Researcher: An isoleucine on a helix offers a greasy foothold on this target, a DUF1330 domain-containing protein from Alphaproteobacteria. The binder is a nanobody, numbered sequentially rather than by an antibody scheme.

Target: MVVHFIARLNNIDADAMQGYQQPTAASITAFNGRYLTNSNTITTLEGKPDCQRVVLLEFPDKKQAMDWYKSRLYAPLLAQRIGATDSHFILVE

Starting binder: EVQLVESGGGVVQPGGSLRLSCVASRITVSEVIMAWYRQTPGNQRDWLATILWDGYRSYADSVKGRFTVSRDNAKNTVYLQMNSLRPEDTALYYCRDFKYGYWGQGTLVTVSS

Structure prediction before any mutation:
Amino acid sequence: MVVHFIARLNNIDADAMQGYQQPTAASITAFNGRYLTNSNTITTLEGKPDCQRVVLLEFPDKKQAMDWYKSRLYAPLLAQRIGATDSHFILVE
Amino acid sequence: EVQLVESGGGVVQPGGSLRLSCVASRITVSEVIMAWYRQTPGNQRDWLATILWDGYRSYADSVKGRFTVSRDNAKNTVYLQMNSLRPEDTALYYCRDFKYGYWGQGTLVTVSS
């Protein structure tokens, strides 16, 4: 059963995020994932606007999704994102 | 519910060292992402260091080679070892958990002669 990550990124330090996108995309593909959305064009319909970028990822199953998230391949990129942004990151089954 | 209590701050001369501690309750530090931040008056909190559940460590460029993040799982404690301290390291230091997003109350570090 496919699963999805939803990431909401705020306070993005563009300089600190340099070099993040391409190796992150490669790491996702290595675990059979793909981007559904990666957008900084956000319209708030209800509530307070507090999101600069939304990323949706799809993986074939929870094991591959969590294997990617916890992988040595993603670890330095995960740490880069933590240092460069205020992010909220969840897995939806 | 989750409590993070920082300690180990104080006054130290330039070039000195301090070790900060962050004792956690109602969260297991080895199962989540933990990080250290610092804040000077009138500014946002600056990220310094992150330790992942598997022990992977990452540092801001401003502190690489001088600061080391570590963890003692038996004490449910995260540490920040600060060496070669500089006046610009003067700040209130916070730890943070990334599962629930709690912050500690902070511990003050003052680097001055």
């Amino acid at each position: 059963m496919v699963v999805h990550f939803i990431a909401r990124l705020n306070n993005i330090d563009a300089d600190a995020m340099q070099g993040y996108q391409q190796p992150t995309a490669a790491s996702i593909t290595a675990f059979n994932g793909r981007y559904l959305t990666n957008s900084n064009t956000i319209t708030t319909l209800e509530g307070k606007p507090d999101c600069q970028r939304v990323v949706l990822l799809e993986f074939p199953d929870k094991k591959q999704a969590m294997d990617w998230y916890k992988s040595r391949l993603y670890a330095p990129l995960l740490a880069q994102r933590i240092g460069a942004t205020d992010s909220h990151f969840i897995l939806v089954e | 519910e989750v409590q993070l209590v920082e300690s180990g701050g104080g006054v130290v001369q330039p070039g000195g060292s301090l070790r900060l501690s962050c004792v956690a309750s109602r969260i297991t530090v080895s199962e989540v992402i933990m990080a250290w931040y610092r804040q000077t008056p009138g500014n946002q909190r600056d990220w310094l260091a992150t330790i992942l559940w598997d022990g992977y460590r990452s540092y801001a460029d401003s502190v690489k080679g001088r600061f080391t993040v570590s963890r003692d799982n038996a004490k449910n404690t995260v540490y920040l070892q600060m060496n070669s301290l500089r006046p610009e390291d003067t700040a209130l230091y916070y730890c943070r958990d990334f599962k629930y997003g709690y912050w500690g109350q902070g511990t003050l570090v003052t680097v001055s002669s």

Modeller: That is the target's Ile82, beside Ala75, Pro76, Leu78 and Ala79. All structures and effects here are computed by comparing predicted interfaces, not measured. Each round mutates the best design so far, the template.

Researcher: In CDR2, the binder's Trp53 lies against the target's Tyr69, Lys70 and Leu78, while Asp54 grazes Arg72. Would Trp53Phe with Asp54Thr compromise the hold?

Modeller: Unlikely; the predicted hold tightens, making this the template. Phe53 keeps those partners, Thr54 brushes Lys70, Arg72 and Ala75, and the binder's Ile33 gains Ile82. The smaller ring may seat better, though either mutation could be responsible.

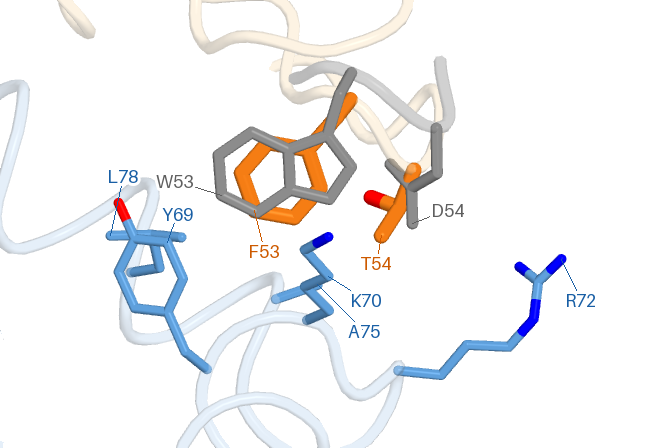
Trp53Phe and Asp54Thr near target Tyr69, Lys70 and Arg72, with old side chains gray, new ones orange and target residues blue. Only one of the repeated predictions is pictured each time, with dashes for its possible hydrogen bonds; the text counts only contacts that most of the models share.

Researcher: Do Thr54Arg and Ser58Ala improve or worsen binding? Thr54 has those light contacts, and Ser58 skims Ala79.

Modeller: They worsen predicted binding greatly, leaving no reliable pose. Target Lys70 and Arg72 may repel the arginine.

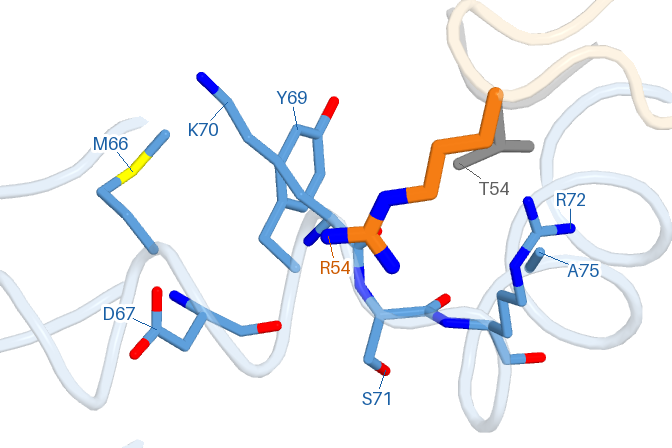
Thr54Arg, overlaid on the template's pose, near target Lys70 and Arg72.

Researcher: Thr50 in CDR2 and Phe98 in CDR3 both touch Ile82. Is Thr50Arg with Phe98Asn an improvement?

Modeller: No, a large predicted step backward, without a dependable placement. Charged and polar groups probably cover isoleucine poorly.

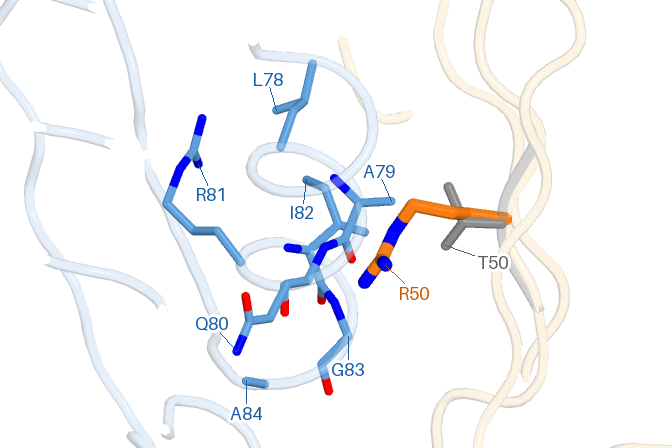
Thr50Arg, overlaid on the template's pose, near target Ala79 and Ile82.

Researcher: Would Thr50Val, beside Ile82, and CDR2's Arg57Thr, which lacks a steady partner, loosen the grip?

Modeller: It probably tightens, and both mutations are kept. Val50 meets Ala79 as well as Ile82, while Thr57 stays uninvolved. Replacing a hydroxyl with a methyl plausibly suits this nonpolar patch.

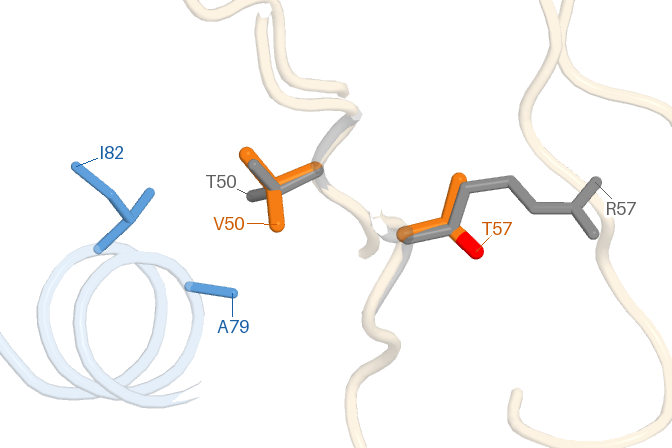
Thr50Val and Arg57Thr with target Ala79 and Ile82.

Researcher: Ser58 grazes Ala79 and Phe98 rests on Ile82. Do Ser58Ala and Phe98Trp help or harm?

Modeller: They improve modelled binding and join the template. Ala58 still only grazes Ala79, but Trp98 spans Ile82 and the strand residues Asp86 and Ser87. The binder's Leu52 gains Ala79, and its Arg96 forms a salt bridge with Asp86. The larger ring likely extends the interface.

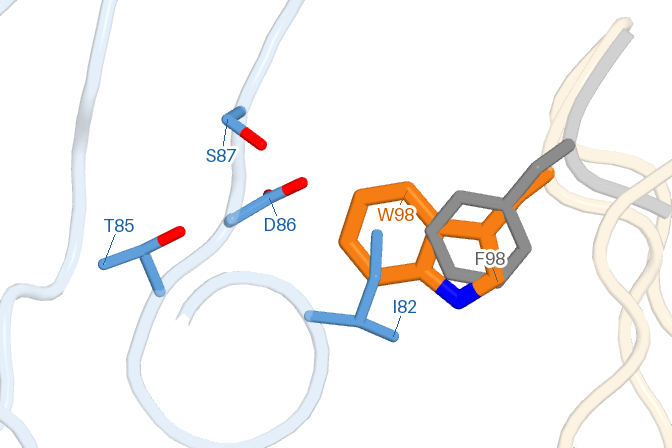
Phe98Trp with target Ile82, Asp86 and Ser87.

Researcher: Val50 covers Ala79 and Ile82; Trp98 covers Ile82, Asp86 and Ser87. Does Val50Thr with Trp98His beat the template?

Modeller: No, a predicted step backward. Each new residue touches only Ile82, and the salt bridge disappears. Reduced coverage may explain it.

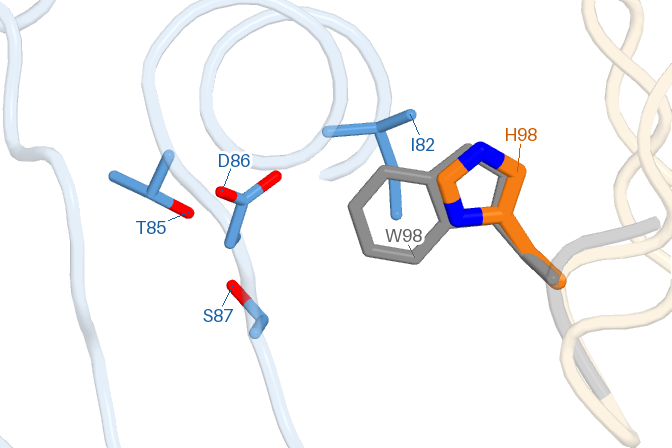
Trp98His with target Ile82, Asp86 and Ser87.

Researcher: Phe53 meets Tyr69, Lys70 and Leu78, and CDR3's Arg96 pairs with Asp86. Would Phe53Leu with Arg96Glu compromise the hold?

Modeller: Yes, severely in the prediction, which finds no convincing pose. Glutamate could repel Asp86, and leucine lacks the ring's flat face.

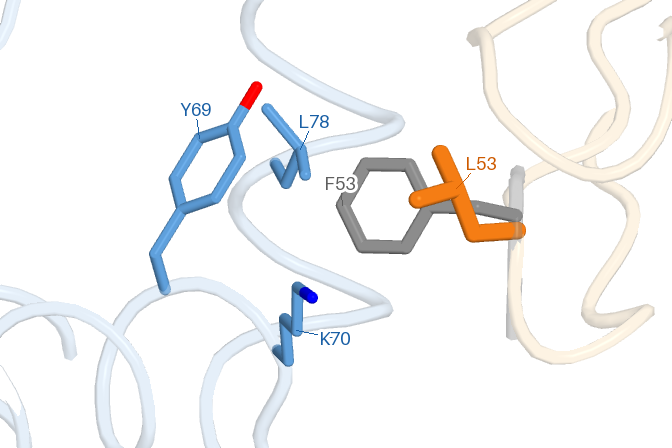
Phe53Leu, overlaid on the template's pose, near target Tyr69, Lys70 and Leu78.

Researcher: With those same partners, do Phe53Tyr and Arg96Leu improve or worsen binding?

Modeller: Predicted binding worsens sharply, with placement uncertain. Leucine cannot form the salt bridge, so the tyrosine may not be to blame.

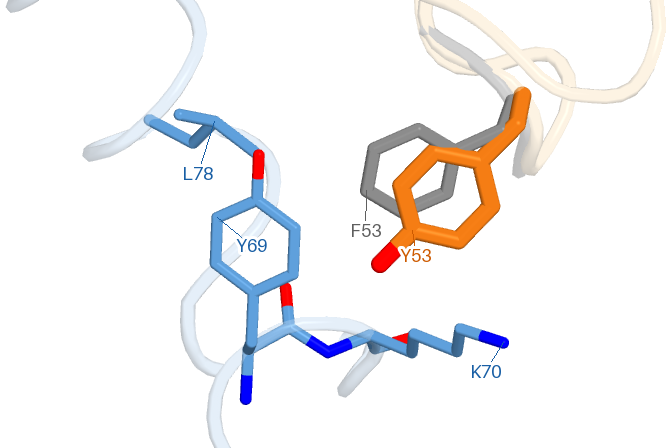
Phe53Tyr, overlaid on the template's pose, near target Tyr69, Lys70 and Leu78.

Researcher: Thr54 now brushes Lys70 and Ala75, and CDR2's Tyr56 covers Ala75, Pro76 and Ala79. Is Thr54Asp with Tyr56Met an advance?

Modeller: No, a major predicted setback. Asp54 grazes only Ala75, Met56 and Leu52 both lose Ala79, and Trp98 loses Asp86. A flexible chain may brace the helix less well than a ring.

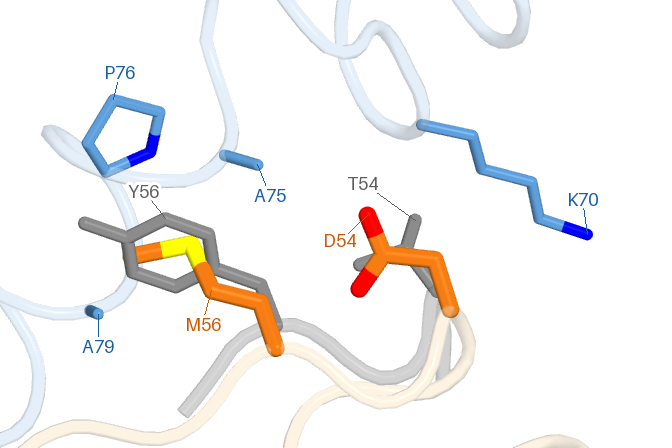
Thr54Asp and Tyr56Met with target Lys70, Ala75, Pro76 and Ala79.

Researcher: CDR2's Leu52 sits on Ala75, Leu78 and Ala79, and Trp98 stretches from Ile82 to the strand. Would Leu52Tyr with Trp98Val weaken the hold?

Modeller: Probably, and badly; no trustworthy pose emerges. Tyrosine may crowd the helix, while valine has little reach.

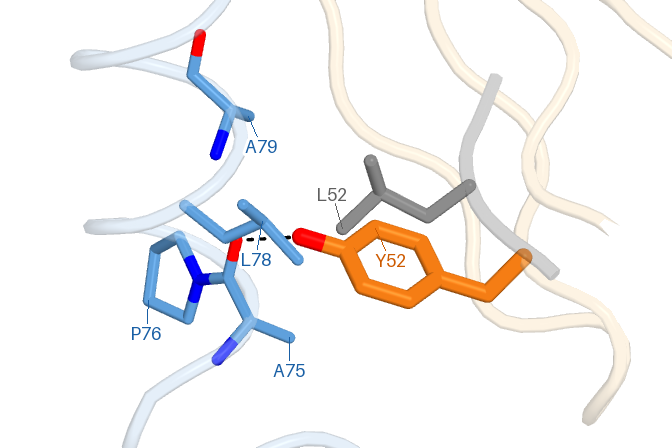
Leu52Tyr with target Ala75, Leu78 and Ala79.

Researcher: Do Thr54Ser and Trp98His help or harm, given Thr54's light touch on Lys70 and Ala75 and Trp98's spread over Ile82, Asp86 and Ser87?

Modeller: Neither; the prediction looks neutral, and the template stays. Ser54 has no steady partner and His98 touches only Ile82, yet the salt bridge survives. Tryptophan therefore seems dispensable here, and the earlier setback with histidine may owe more to Val50Thr.

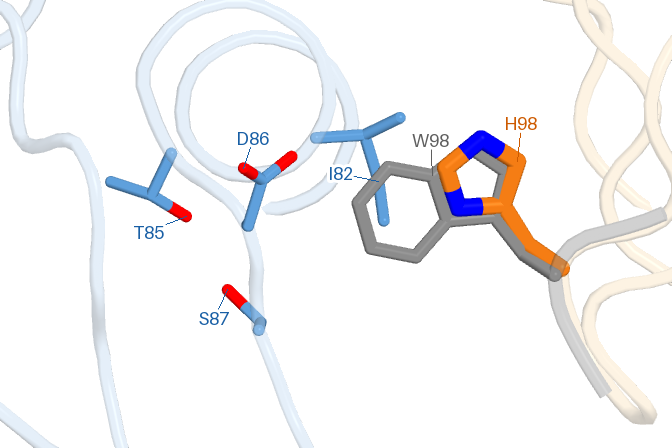
Trp98His with target Ile82, Asp86 and Ser87.

Researcher: Val50, on Ala79, shares Ile82 with Trp98. Is Val50Lys with Trp98Phe an improvement?

Modeller: No, it is predicted to be much worse, with no settled pose. Phe98 served in earlier templates, so burying lysine's charge is the likelier problem.

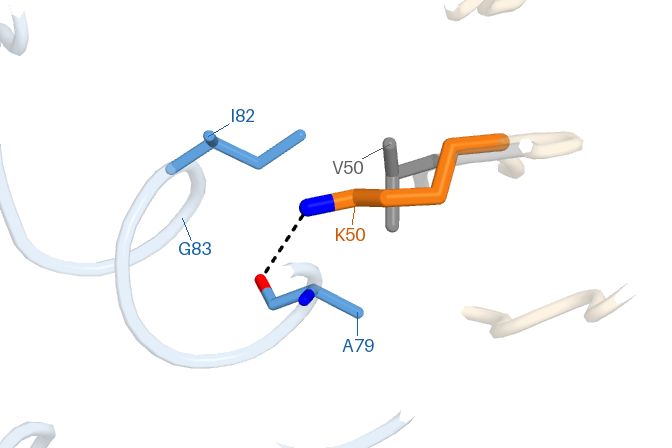
Val50Lys with target Ala79, Ile82 and Gly83.

Researcher: Would Thr54Lys, by Lys70 and Ala75, and Tyr56Ile, over Ala75, Pro76 and Ala79, compromise the hold?

Modeller: Very likely, and heavily; the model cannot place the binder reliably. Lysine approaches another positive charge, and isoleucine may cover Pro76 poorly.

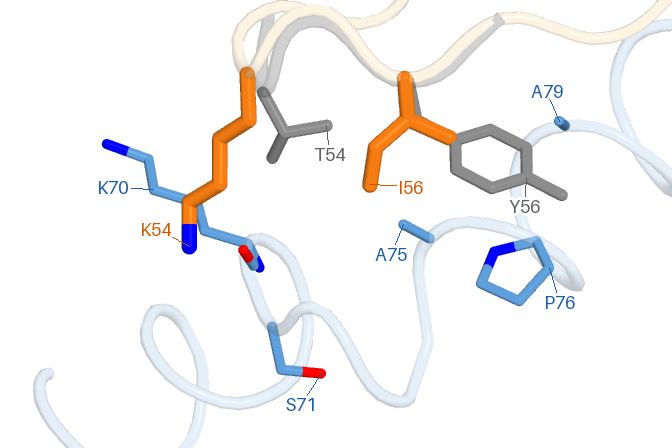
Thr54Lys and Tyr56Ile, overlaid on the template's pose, near target Lys70 and Pro76.

Researcher: CDR1's Ile33 touches Leu78 and Ile82, and Val50 touches Ala79 and Ile82. Do Ile33Val and Val50Tyr improve or worsen binding?

Modeller: They worsen predicted binding markedly, and the pose is doubtful. Tyrosine may overfill valine's space, while shortening Ile33 could leave a gap.

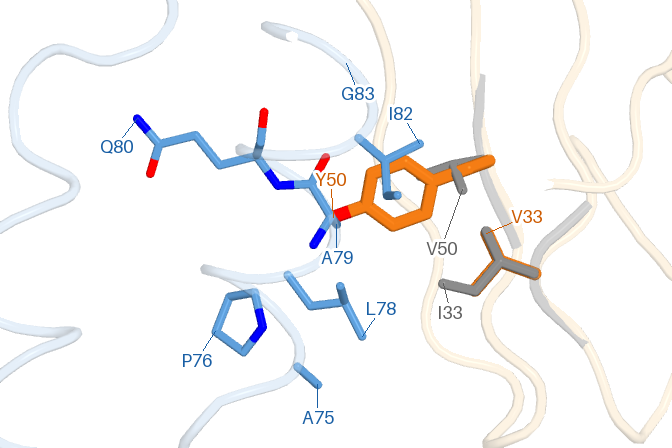
Ile33Val and Val50Tyr, overlaid on the template's pose, near target Leu78, Ala79 and Ile82.

Researcher: Leu52 and Tyr56 share Ala75 and Ala79. Does Leu52Tyr with Tyr56Trp surpass the template?

Modeller: No, the prediction falls far behind, without a credible pose. The enlarged neighbours may not fit against the helix.

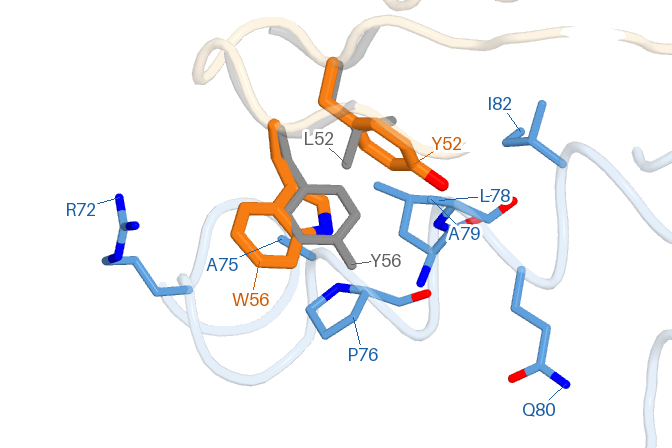
Leu52Tyr and Tyr56Trp, overlaid on the template's pose, near target Ala75, Pro76 and Ala79.

Researcher: Val50 and Leu52 flank Ala79, touching Ile82 and Leu78 respectively. Would Val50Leu with Leu52Phe loosen the grip?

Modeller: Yes, greatly in the model, leaving the arrangement unresolved. Both remain hydrophobic, suggesting that size and shape matter too.

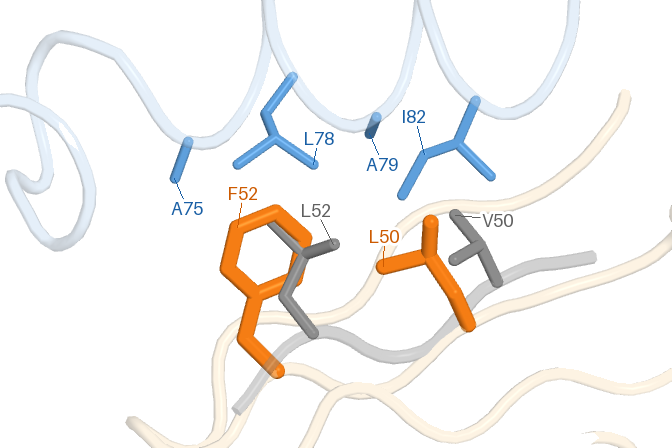
Val50Leu and Leu52Phe with target Leu78, Ala79 and Ile82.

Researcher: Leu52 and Tyr56 together cover Ala75, Pro76, Leu78 and Ala79. Do Leu52Gly and Tyr56Asp help or harm?

Modeller: They harm predicted binding severely, and no clear pose remains. Glycine removes a side chain, and aspartate probably sits poorly on this nonpolar face.

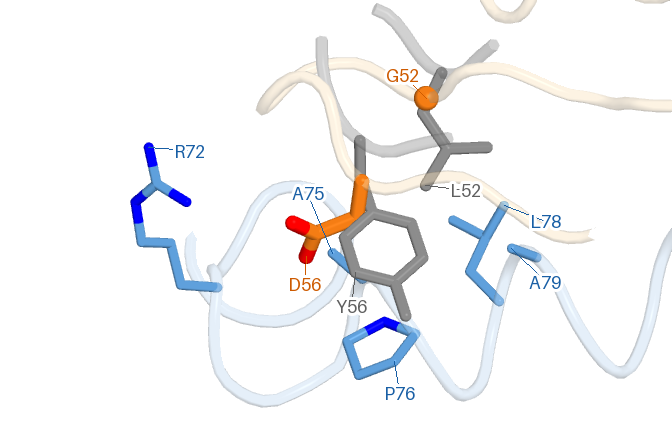
Leu52Gly and Tyr56Asp, overlaid on the template's pose, near target Ala75, Pro76 and Leu78.

Researcher: Tyr56 lies on Ala75, Pro76 and Ala79, and Arg96 pairs with Asp86. Is Tyr56Leu with Arg96His an improvement?

Modeller: No, a large predicted step backward. Leu56 and Leu52 lose Ala79, His96 finds no steady partner, and Trp98 loses Asp86. The pattern echoes the Tyr56Met variant, suggesting that the ring steadies the wider interface, though the lost salt bridge may contribute.

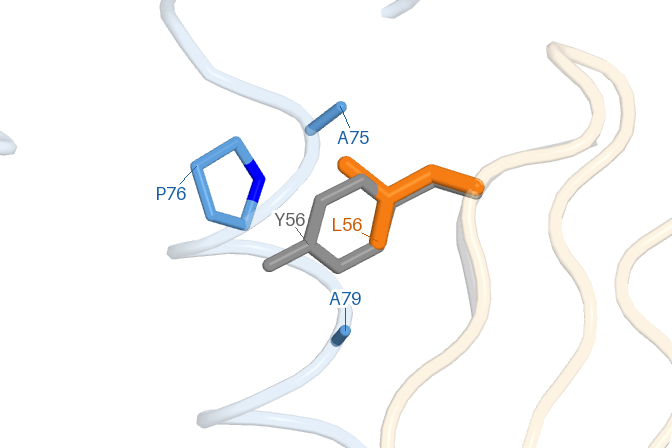
Tyr56Leu with target Ala75, Pro76 and Ala79.

Researcher: Which design is best overall?

Modeller: The round five template, carrying Thr50Val, Trp53Phe, Asp54Thr, Arg57Thr, Ser58Ala and Phe98Trp. Its interface is confidently modelled, and it is predicted to bind far better than the start.

Final binder: EVQLVESGGGVVQPGGSLRLSCVASRITVSEVIMAWYRQTPGNQRDWLAVILFTGYTAYADSVKGRFTVSRDNAKNTVYLQMNSLRPEDTALYYCRDWKYGYWGQGTLVTVSS

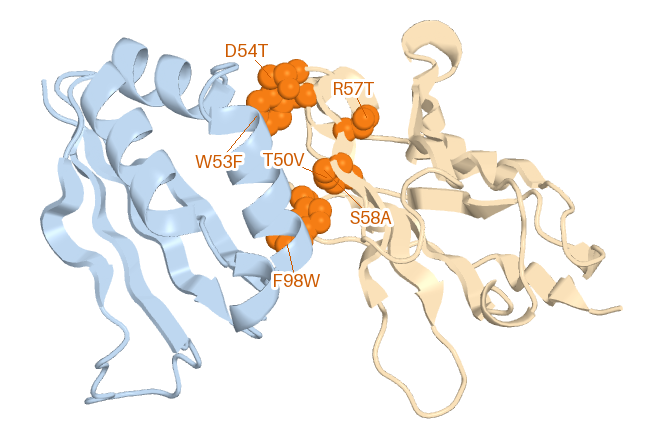
The final complex, target pale blue and binder pale orange, with side chains that differ from the start as orange spheres.

Researcher: What does this target want from a binder?

Modeller: The predictions favor closely fitted aliphatic side chains, the binder's Ile33, Val50 and Leu52, against target Ala75, Leu78, Ala79 and Ile82. Rings surround them: Phe53 by Tyr69 and Lys70, Tyr56 over Pro76, and the untested framework residue Trp47 on Gly83. Arg96 supplies a positive partner for Asp86, and position 98 suits an aromatic on Ile82, with tryptophan reaching furthest and histidine tolerable in one pairing.

They favor a small, neutral residue at 54 and disfavor positive charge at 50 or 54, extra bulk at 50 or 52, and replacing Tyr56 or Arg96. Since mutations came in pairs, each individual preference remains an inference.